Side-chain edits to a minibinder for a putative pre-16S rRNA nuclease

The starting design is an 89-residue minibinder with two helices, and the model cannot say with confidence how it sits on its target, a putative pre-16S rRNA nuclease from the Terrabacteria group. Every structure and binding effect described here is computed, and none is measured.

The target sequence, which may be one domain of the protein: MKKIIALDLGTKTLGIAITDALHIAAHGYENYLFEEGNYKKARQHILDILDKEDIDEIALGLPLHMSGQPSKRSESTLRFRDDLLSERPNLKIVMVDERMTSLIANKRLLEADLSRNKRKAVIDKMSAVVILESYLEMRNNPWLNKTKKS

The starting binder: HHHGGELSEEDRRRIEFLLRIMRILQAMIRGLYAQLFKVFRRMPEVEKQGGDKELLRRLEAIAEAIFRASAYLDSLIYAKVAEIQRILQ

Predicted starting complex, target first:
Amino acid sequence: MKKIIALDLGTKTLGIAITDALHIAAHGYENYLFEEGNYKKARQHILDILDKEDIDEIALGLPLHMSGQPSKRSESTLRFRDDLLSERPNLKIVMVDERMTSLIANKRLLEADLSRNKRKAVIDKMSAVVILESYLEMRNNPWLNKTKKS
Amino acid sequence: HHHGGELSEEDRRRIEFLLRIMRILQAMIRGLYAQLFKVFRRMPEVEKQGGDKELLRRLEAIAEAIFRASAYLDSLIYAKVAEIQRILQ
Repeated sequence: MKKIIALDLGTKTLGIAITDALHIAAHGYENYLFEEGNYKKARQHILDILDKEDIDEIALGLPLHMSGQPSKRSESTLRFRDDLLSERPNLKIVMVDERMTSLIANKRLLEADLSRNKRKAVIDKMSAVVILESYLEMRNNPWLNKTKKS
Repeated sequence: HHHGGELSEEDRRRIEFLLRIMRILQAMIRGLYAQLFKVFRRMPEVEKQGGDKELLRRLEAIAEAIFRASAYLDSLIYAKVAEIQRILQ
């Protein structure tokens, strides 16, 4: 099976996690920094990873307000998805509601207080890992259903 | 001999055991992430309250320990993934 990545898109940062080819475990891949609002650069970086790792499936975190209402970040995230699909129409992009875990919700509360430092880079990668773990749980691992064959 | 990823009952049971262990490890890592987040949330509060340097140093040491523990558990998970891959080959 092909590997899967998960993305946690911020205004200046892109947290990236990746899974093994059996879709069993997720780990941090990268925390990519870009100039605020330069989503074209972030998009190109993702396209390069998709080619390098031969990936066609993305779990993309959707940062809604806790009420479920759209936020500026959720709107820019949906635009990022649409732009990725326009570049690669065969991509499978599944949105993952970030309200599903308390860890990601607490990360959003801290982002205004954190500077660019090692701690923020760790948190961004951890958030992408949590997104991917949530996606894998929902997706069901199809290799577990393999049976004997001759 | 069968082809195409045929599994003996012993191999299937081993894989199921490895998956159960990995789920426990993943749950432990998520717990460590929650603790790390509490530490990072506390640091700005301490800074606002006068920036007690000793308390901040202790919080950073705790965060580093949590990070190292999570990295170790993650390495155990990937060792078990590699074992499953060998069984399936």

Each trial edits the current lead, meaning the best design so far, and is compared with it.

Trial 1 is Y33A, and predicted affinity decreases. The edit cuts Tyr33, in the binder's first helix, down to a methyl group. Losing a large ring may remove useful packing surface, but neither version has a reliable pose to confirm that.

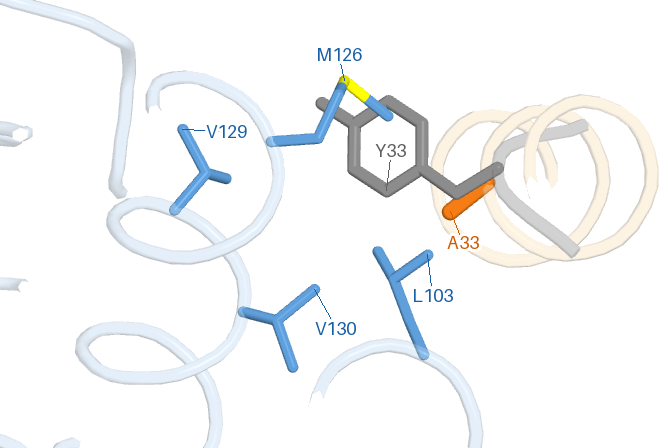
Y33A near target Leu103, Met126, Val129 and Val130, with the old side chain in gray, the new one in orange and target residues in blue. In every panel, a dashed line is a polar contact in that particular model; some don't hold up in repeat predictions, and the text doesn't count them.

Trial 2 tries Y33F, which is less likely to bind than the start, by the model. Phenylalanine keeps the ring and drops only the hydroxyl. With the binder's placement still uncertain, no contact explains the loss.

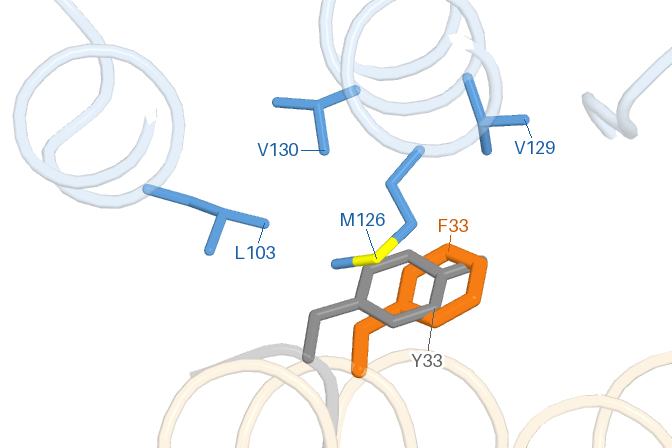
Y33F with target Leu103, Met126, Val129 and Val130.

In trial 3, E6P leaves predicted affinity about the same. Proline removes a negative charge and restricts the backbone in a loop near the binder's N-terminus, and the pose remains unresolved.

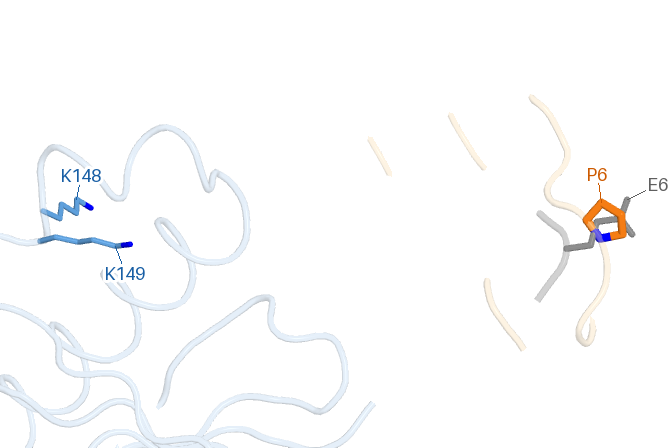
E6P with target Lys148 and Lys149.

Trial 4, E60Y/Y78L, decreases predicted affinity. In the binder's second helix, an acid becomes an aromatic residue and an aromatic residue becomes leucine. There are no dependable contacts to compare, and the two effects cannot be separated.

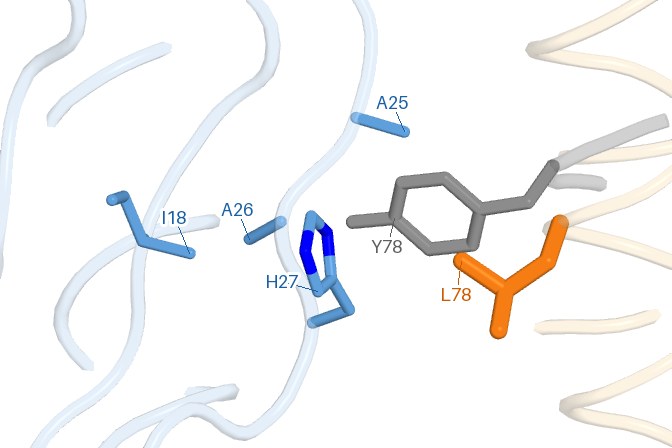
Y78L with target Ile18, Ala25, Ala26 and His27.

With L88Q in trial 5, the model finds binding less likely. A hydrophobic side chain at the end of the second helix turns polar, though it is unclear what either one touches. The starting design is still the current lead.

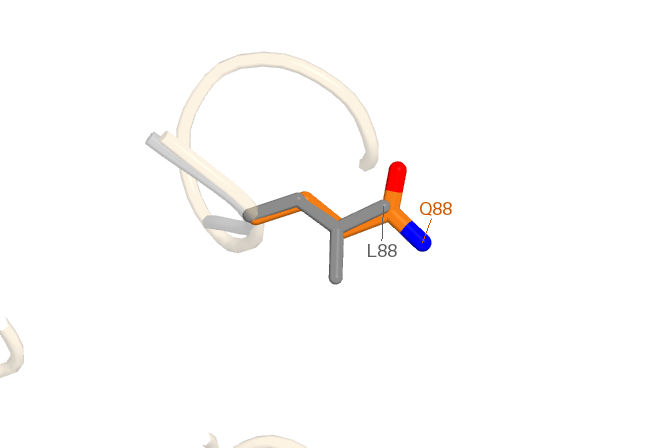
L88Q, with the old binder laid onto the new pose and no target residue near enough to draw.

Trial 6 makes F37L/F40Y in the first helix, and predicted affinity increases. The binder now takes a well-defined position. Its Leu37 rests against target Leu103, Lys107 and Ile123, while its Tyr40 meets target Leu114, Asn117, Arg119 and Ile123. Leucine may fit the largely hydrophobic patch more easily than a rigid ring, and tyrosine's hydroxyl may suit the more polar surroundings next door. Neither edit can take the credit alone, and both carry forward in the current lead.

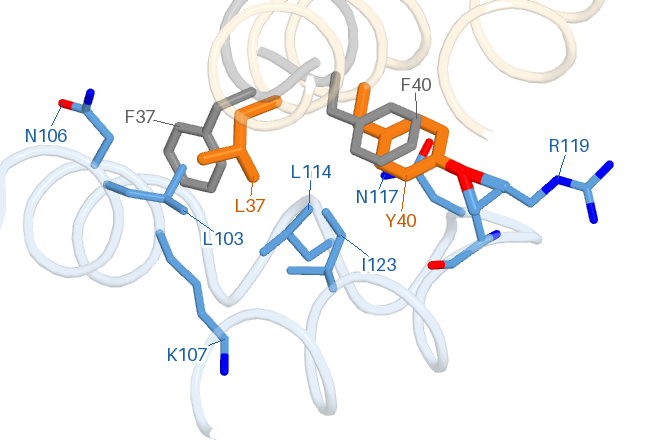
F37L/F40Y with target Leu103, Lys107, Leu114, Asn117, Arg119 and Ile123.

Trial 7, I77S, makes little difference to predicted affinity. Ile77, in the binder's second helix, lies against target His27. Serine forms a hydrogen bond to that histidine instead, while binder Asp74 loses its own bond to it. The exchange may simply balance out, and the edit is not kept.

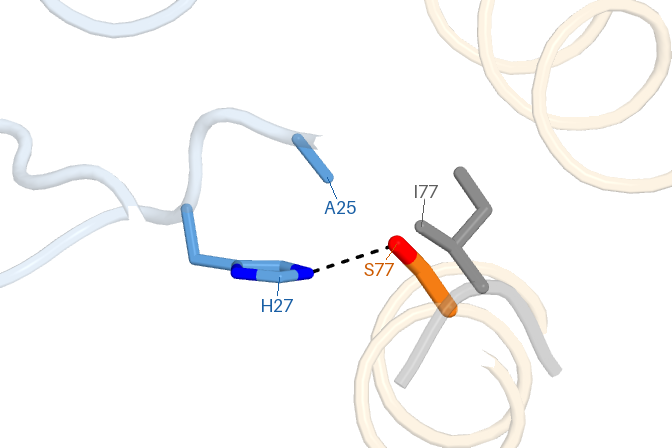
I77S with target Ala25 and His27.

Trial 8 is L88G, and the design is far less likely to bind, by the model. Binder Leu88 nestles against target Leu22 and Trp143, and with glycine there the binder has no dependable placement. Glycine offers no side chain to cover this hydrophobic pair and also tends to loosen helices, so both effects could contribute.

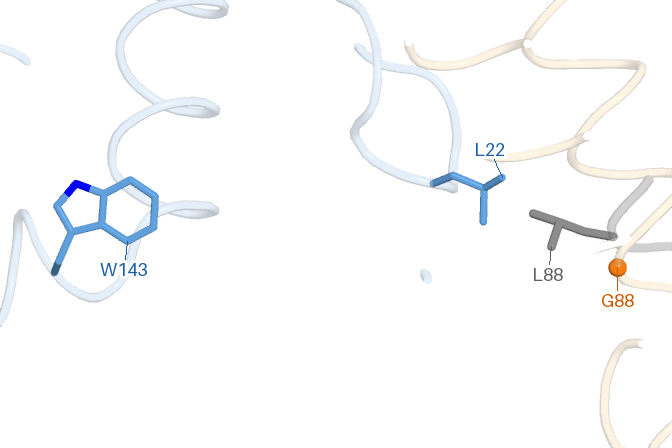
L88G with target Leu22 and Trp143.

After R12K in trial 9, predicted affinity is essentially unchanged. Arg12, early in the binder's first helix, only grazes target Lys146, Thr147 and Lys149, whereas lysine settles against Thr147. Elsewhere, binder Glu60 gains a salt bridge to target Arg119, and binder Leu19 loses contact with target Leu144. The edit leaves a positive charge beside a positive stretch of the target, perhaps explaining the even result. The current lead keeps its arginine.

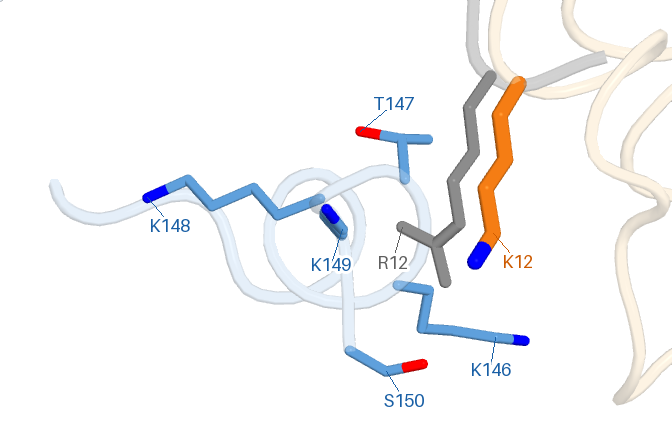
R12K with the target stretch from Lys146 to Ser150.

Trial 10 introduces E16D/L88E, and predicted affinity decreases sharply. In the current lead, binder Glu16 touches target Thr147 and binder Leu88 covers target Leu22 and Trp143, but the variant cannot be placed with confidence. A charge is a poor match for that hydrophobic pair, which would fit the losses with glutamine and glycine at position 88. The shorter aspartate in the first helix may share the blame.

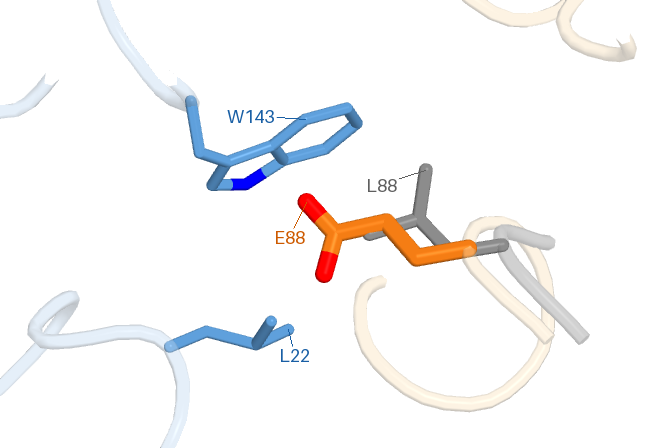
L88E with target Leu22 and Trp143, the variant laid onto the earlier design's pose.

In trial 11, L36R/D74N makes binding much less likely, by the model. Binder Leu36 just brushes target Val122 and Ile123, and binder Asp74 hydrogen-bonds to target His27. After the edits the pose is uncertain. Arginine brings bulk and charge near hydrophobic residues, and asparagine may be a weaker partner for histidine. Either could matter, although trial 7 suggests that the Asp74 bond can be spared when another replaces it.

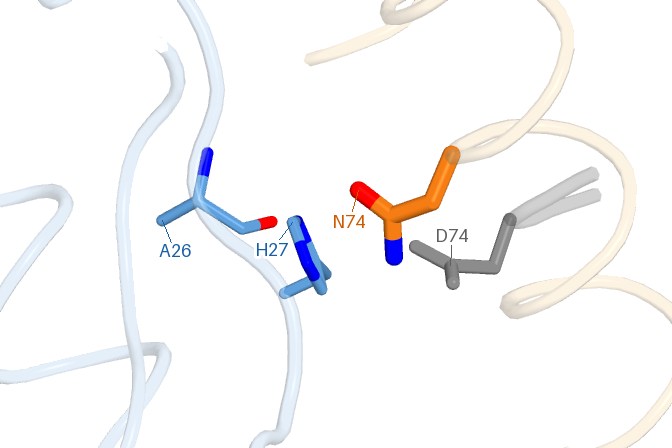
D74N with target Ala26 and His27.

Trial 12 applies Y33F to the current lead, and predicted affinity increases. Binder Tyr33 contacts target Leu103 and Met126. Phenylalanine keeps both and adds Ile123, Ser127 and Val130, and a salt bridge forms between binder Glu60 and target Arg119. Without the hydroxyl, the ring seems to sit more snugly on this mostly nonpolar surface.

The same edit loses ground in trial 2, so its value depends on the rest of the binder. Plausibly it helps only once F37L/F40Y has settled the first helix against the target. Phe33 joins the current lead.

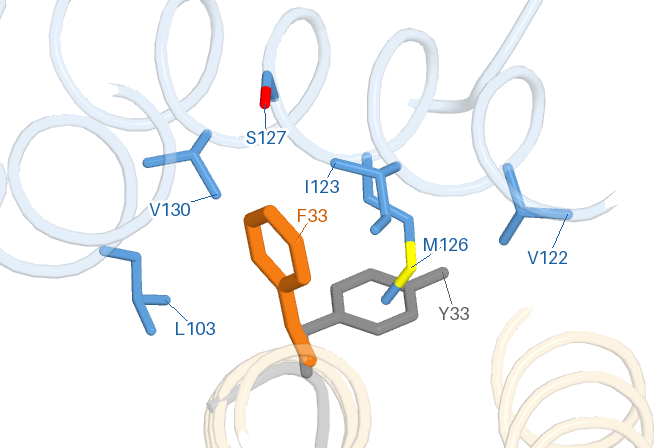
Y33F with target Leu103, Val122, Ile123, Met126, Ser127 and Val130.

Trial 13, E60V, brings a large decrease in predicted affinity. Valine cannot replace the salt bridge from binder Glu60 to target Arg119, and the model no longer finds a clear pose. The charge pairing probably matters, but an earlier lead docks without that bridge, so valine's weaker preference for helices may also count.

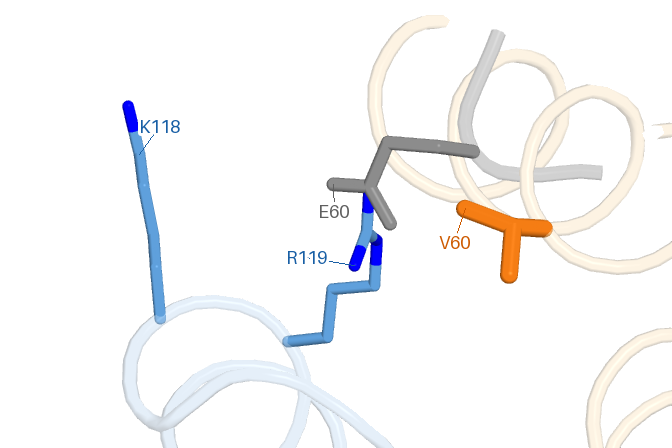
E60V with target Lys118 and Arg119.

Trial 14 tests R30N, which the model rates as far less likely to bind. Arg30, in the binder's first helix, does two jobs, leaning on target Leu103 and forming a salt bridge with target Glu133. Asparagine is short and neutral, so it presumably cannot take over either role, and the variant's placement is unreliable.

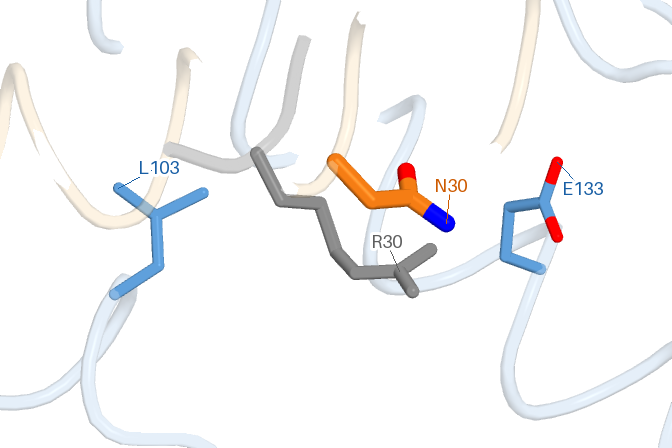
R30N with target Leu103 and Glu133.

With M22I in trial 15, predicted affinity increases. Met22, in the binder's first helix, presses against target Ile24, while isoleucine only skims Ile24 and Ala25, so the local contacts do not explain the gain. Along the helix, however, binder Leu19 picks up target Trp143 and Thr147, and binder Arg23 also reaches Thr147, as binder Leu7 and Arg12 let go of it. The shorter side chain may allow the helix to reseat on the target's C-terminal end. The edit carries forward.

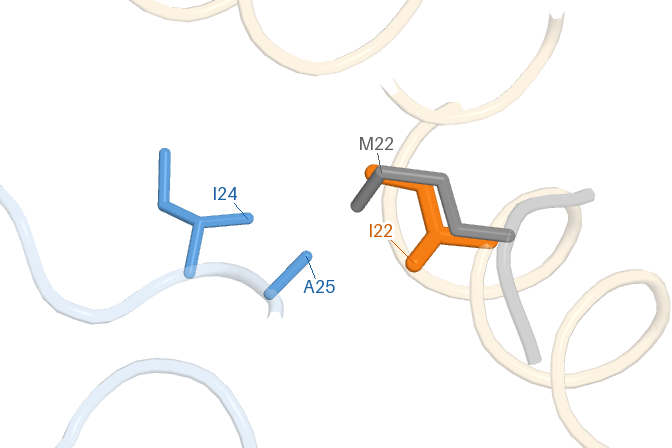
M22I with target Ile24 and Ala25.

Trial 16 is S70W, and predicted affinity holds about level. Ser70, in the binder's second helix, hardly reaches target Met126, whereas tryptophan lies against both Lys125 and Met126. Binder Gln85 also gains contact with target Leu22, while binder Arg23 loses its packing against target Thr147. The added contact brings no evident net benefit, and the edit is dropped.

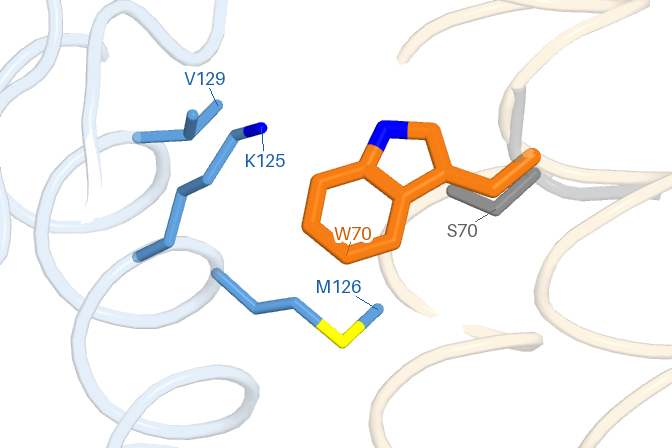
S70W with target Lys125, Met126 and Val129.

The best design overall comes from trial 15 and carries M22I/Y33F/F37L/F40Y. By the model, it is far more likely to bind than the start, and its interface is predicted with confidence.

Its sequence: HHHGGELSEEDRRRIEFLLRIIRILQAMIRGLFAQLLKVYRRMPEVEKQGGDKELLRRLEAIAEAIFRASAYLDSLIYAKVAEIQRILQ

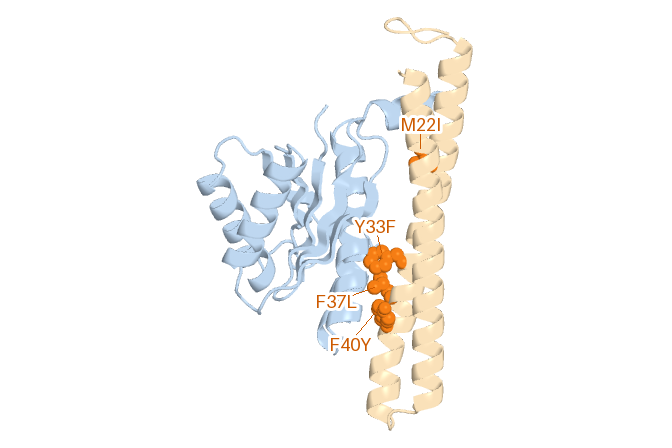
The whole final complex, with the target in pale blue, the binder in pale orange and the side chains that differ from the start as orange spheres.

The predictions favor a binder whose first helix fits closely on the hydrophobic surface formed by target Leu103, Ile123, Met126 and Val130. Here that means Leu37 and Tyr40 together and, with those in place, phenylalanine at position 33. Around this core they favor complementary charges, with binder Arg30 reaching target Glu133, and binder Glu47 and Glu60 pairing with target Arg119.

A second hydrophobic site centers on target Trp143, covered by binder Ile15, Leu19 and Leu88, and isoleucine is preferred to methionine at binder position 22. Binder Asp74, Ile77 and Tyr78 surround target His27, where position 77 accepts either isoleucine's packing or serine's hydrogen bond. Positions 12 and 70 also tolerate the replacements tried.

The predictions argue against glycine or a polar side chain at position 88, and against short neutral residues in place of the charges at 30 and 60. L36R/D74N is also disfavored, at least as a pair. Extra bulk alone earns no predicted gain, and the favored side chains are those that match the shape and charge of the target surface they face.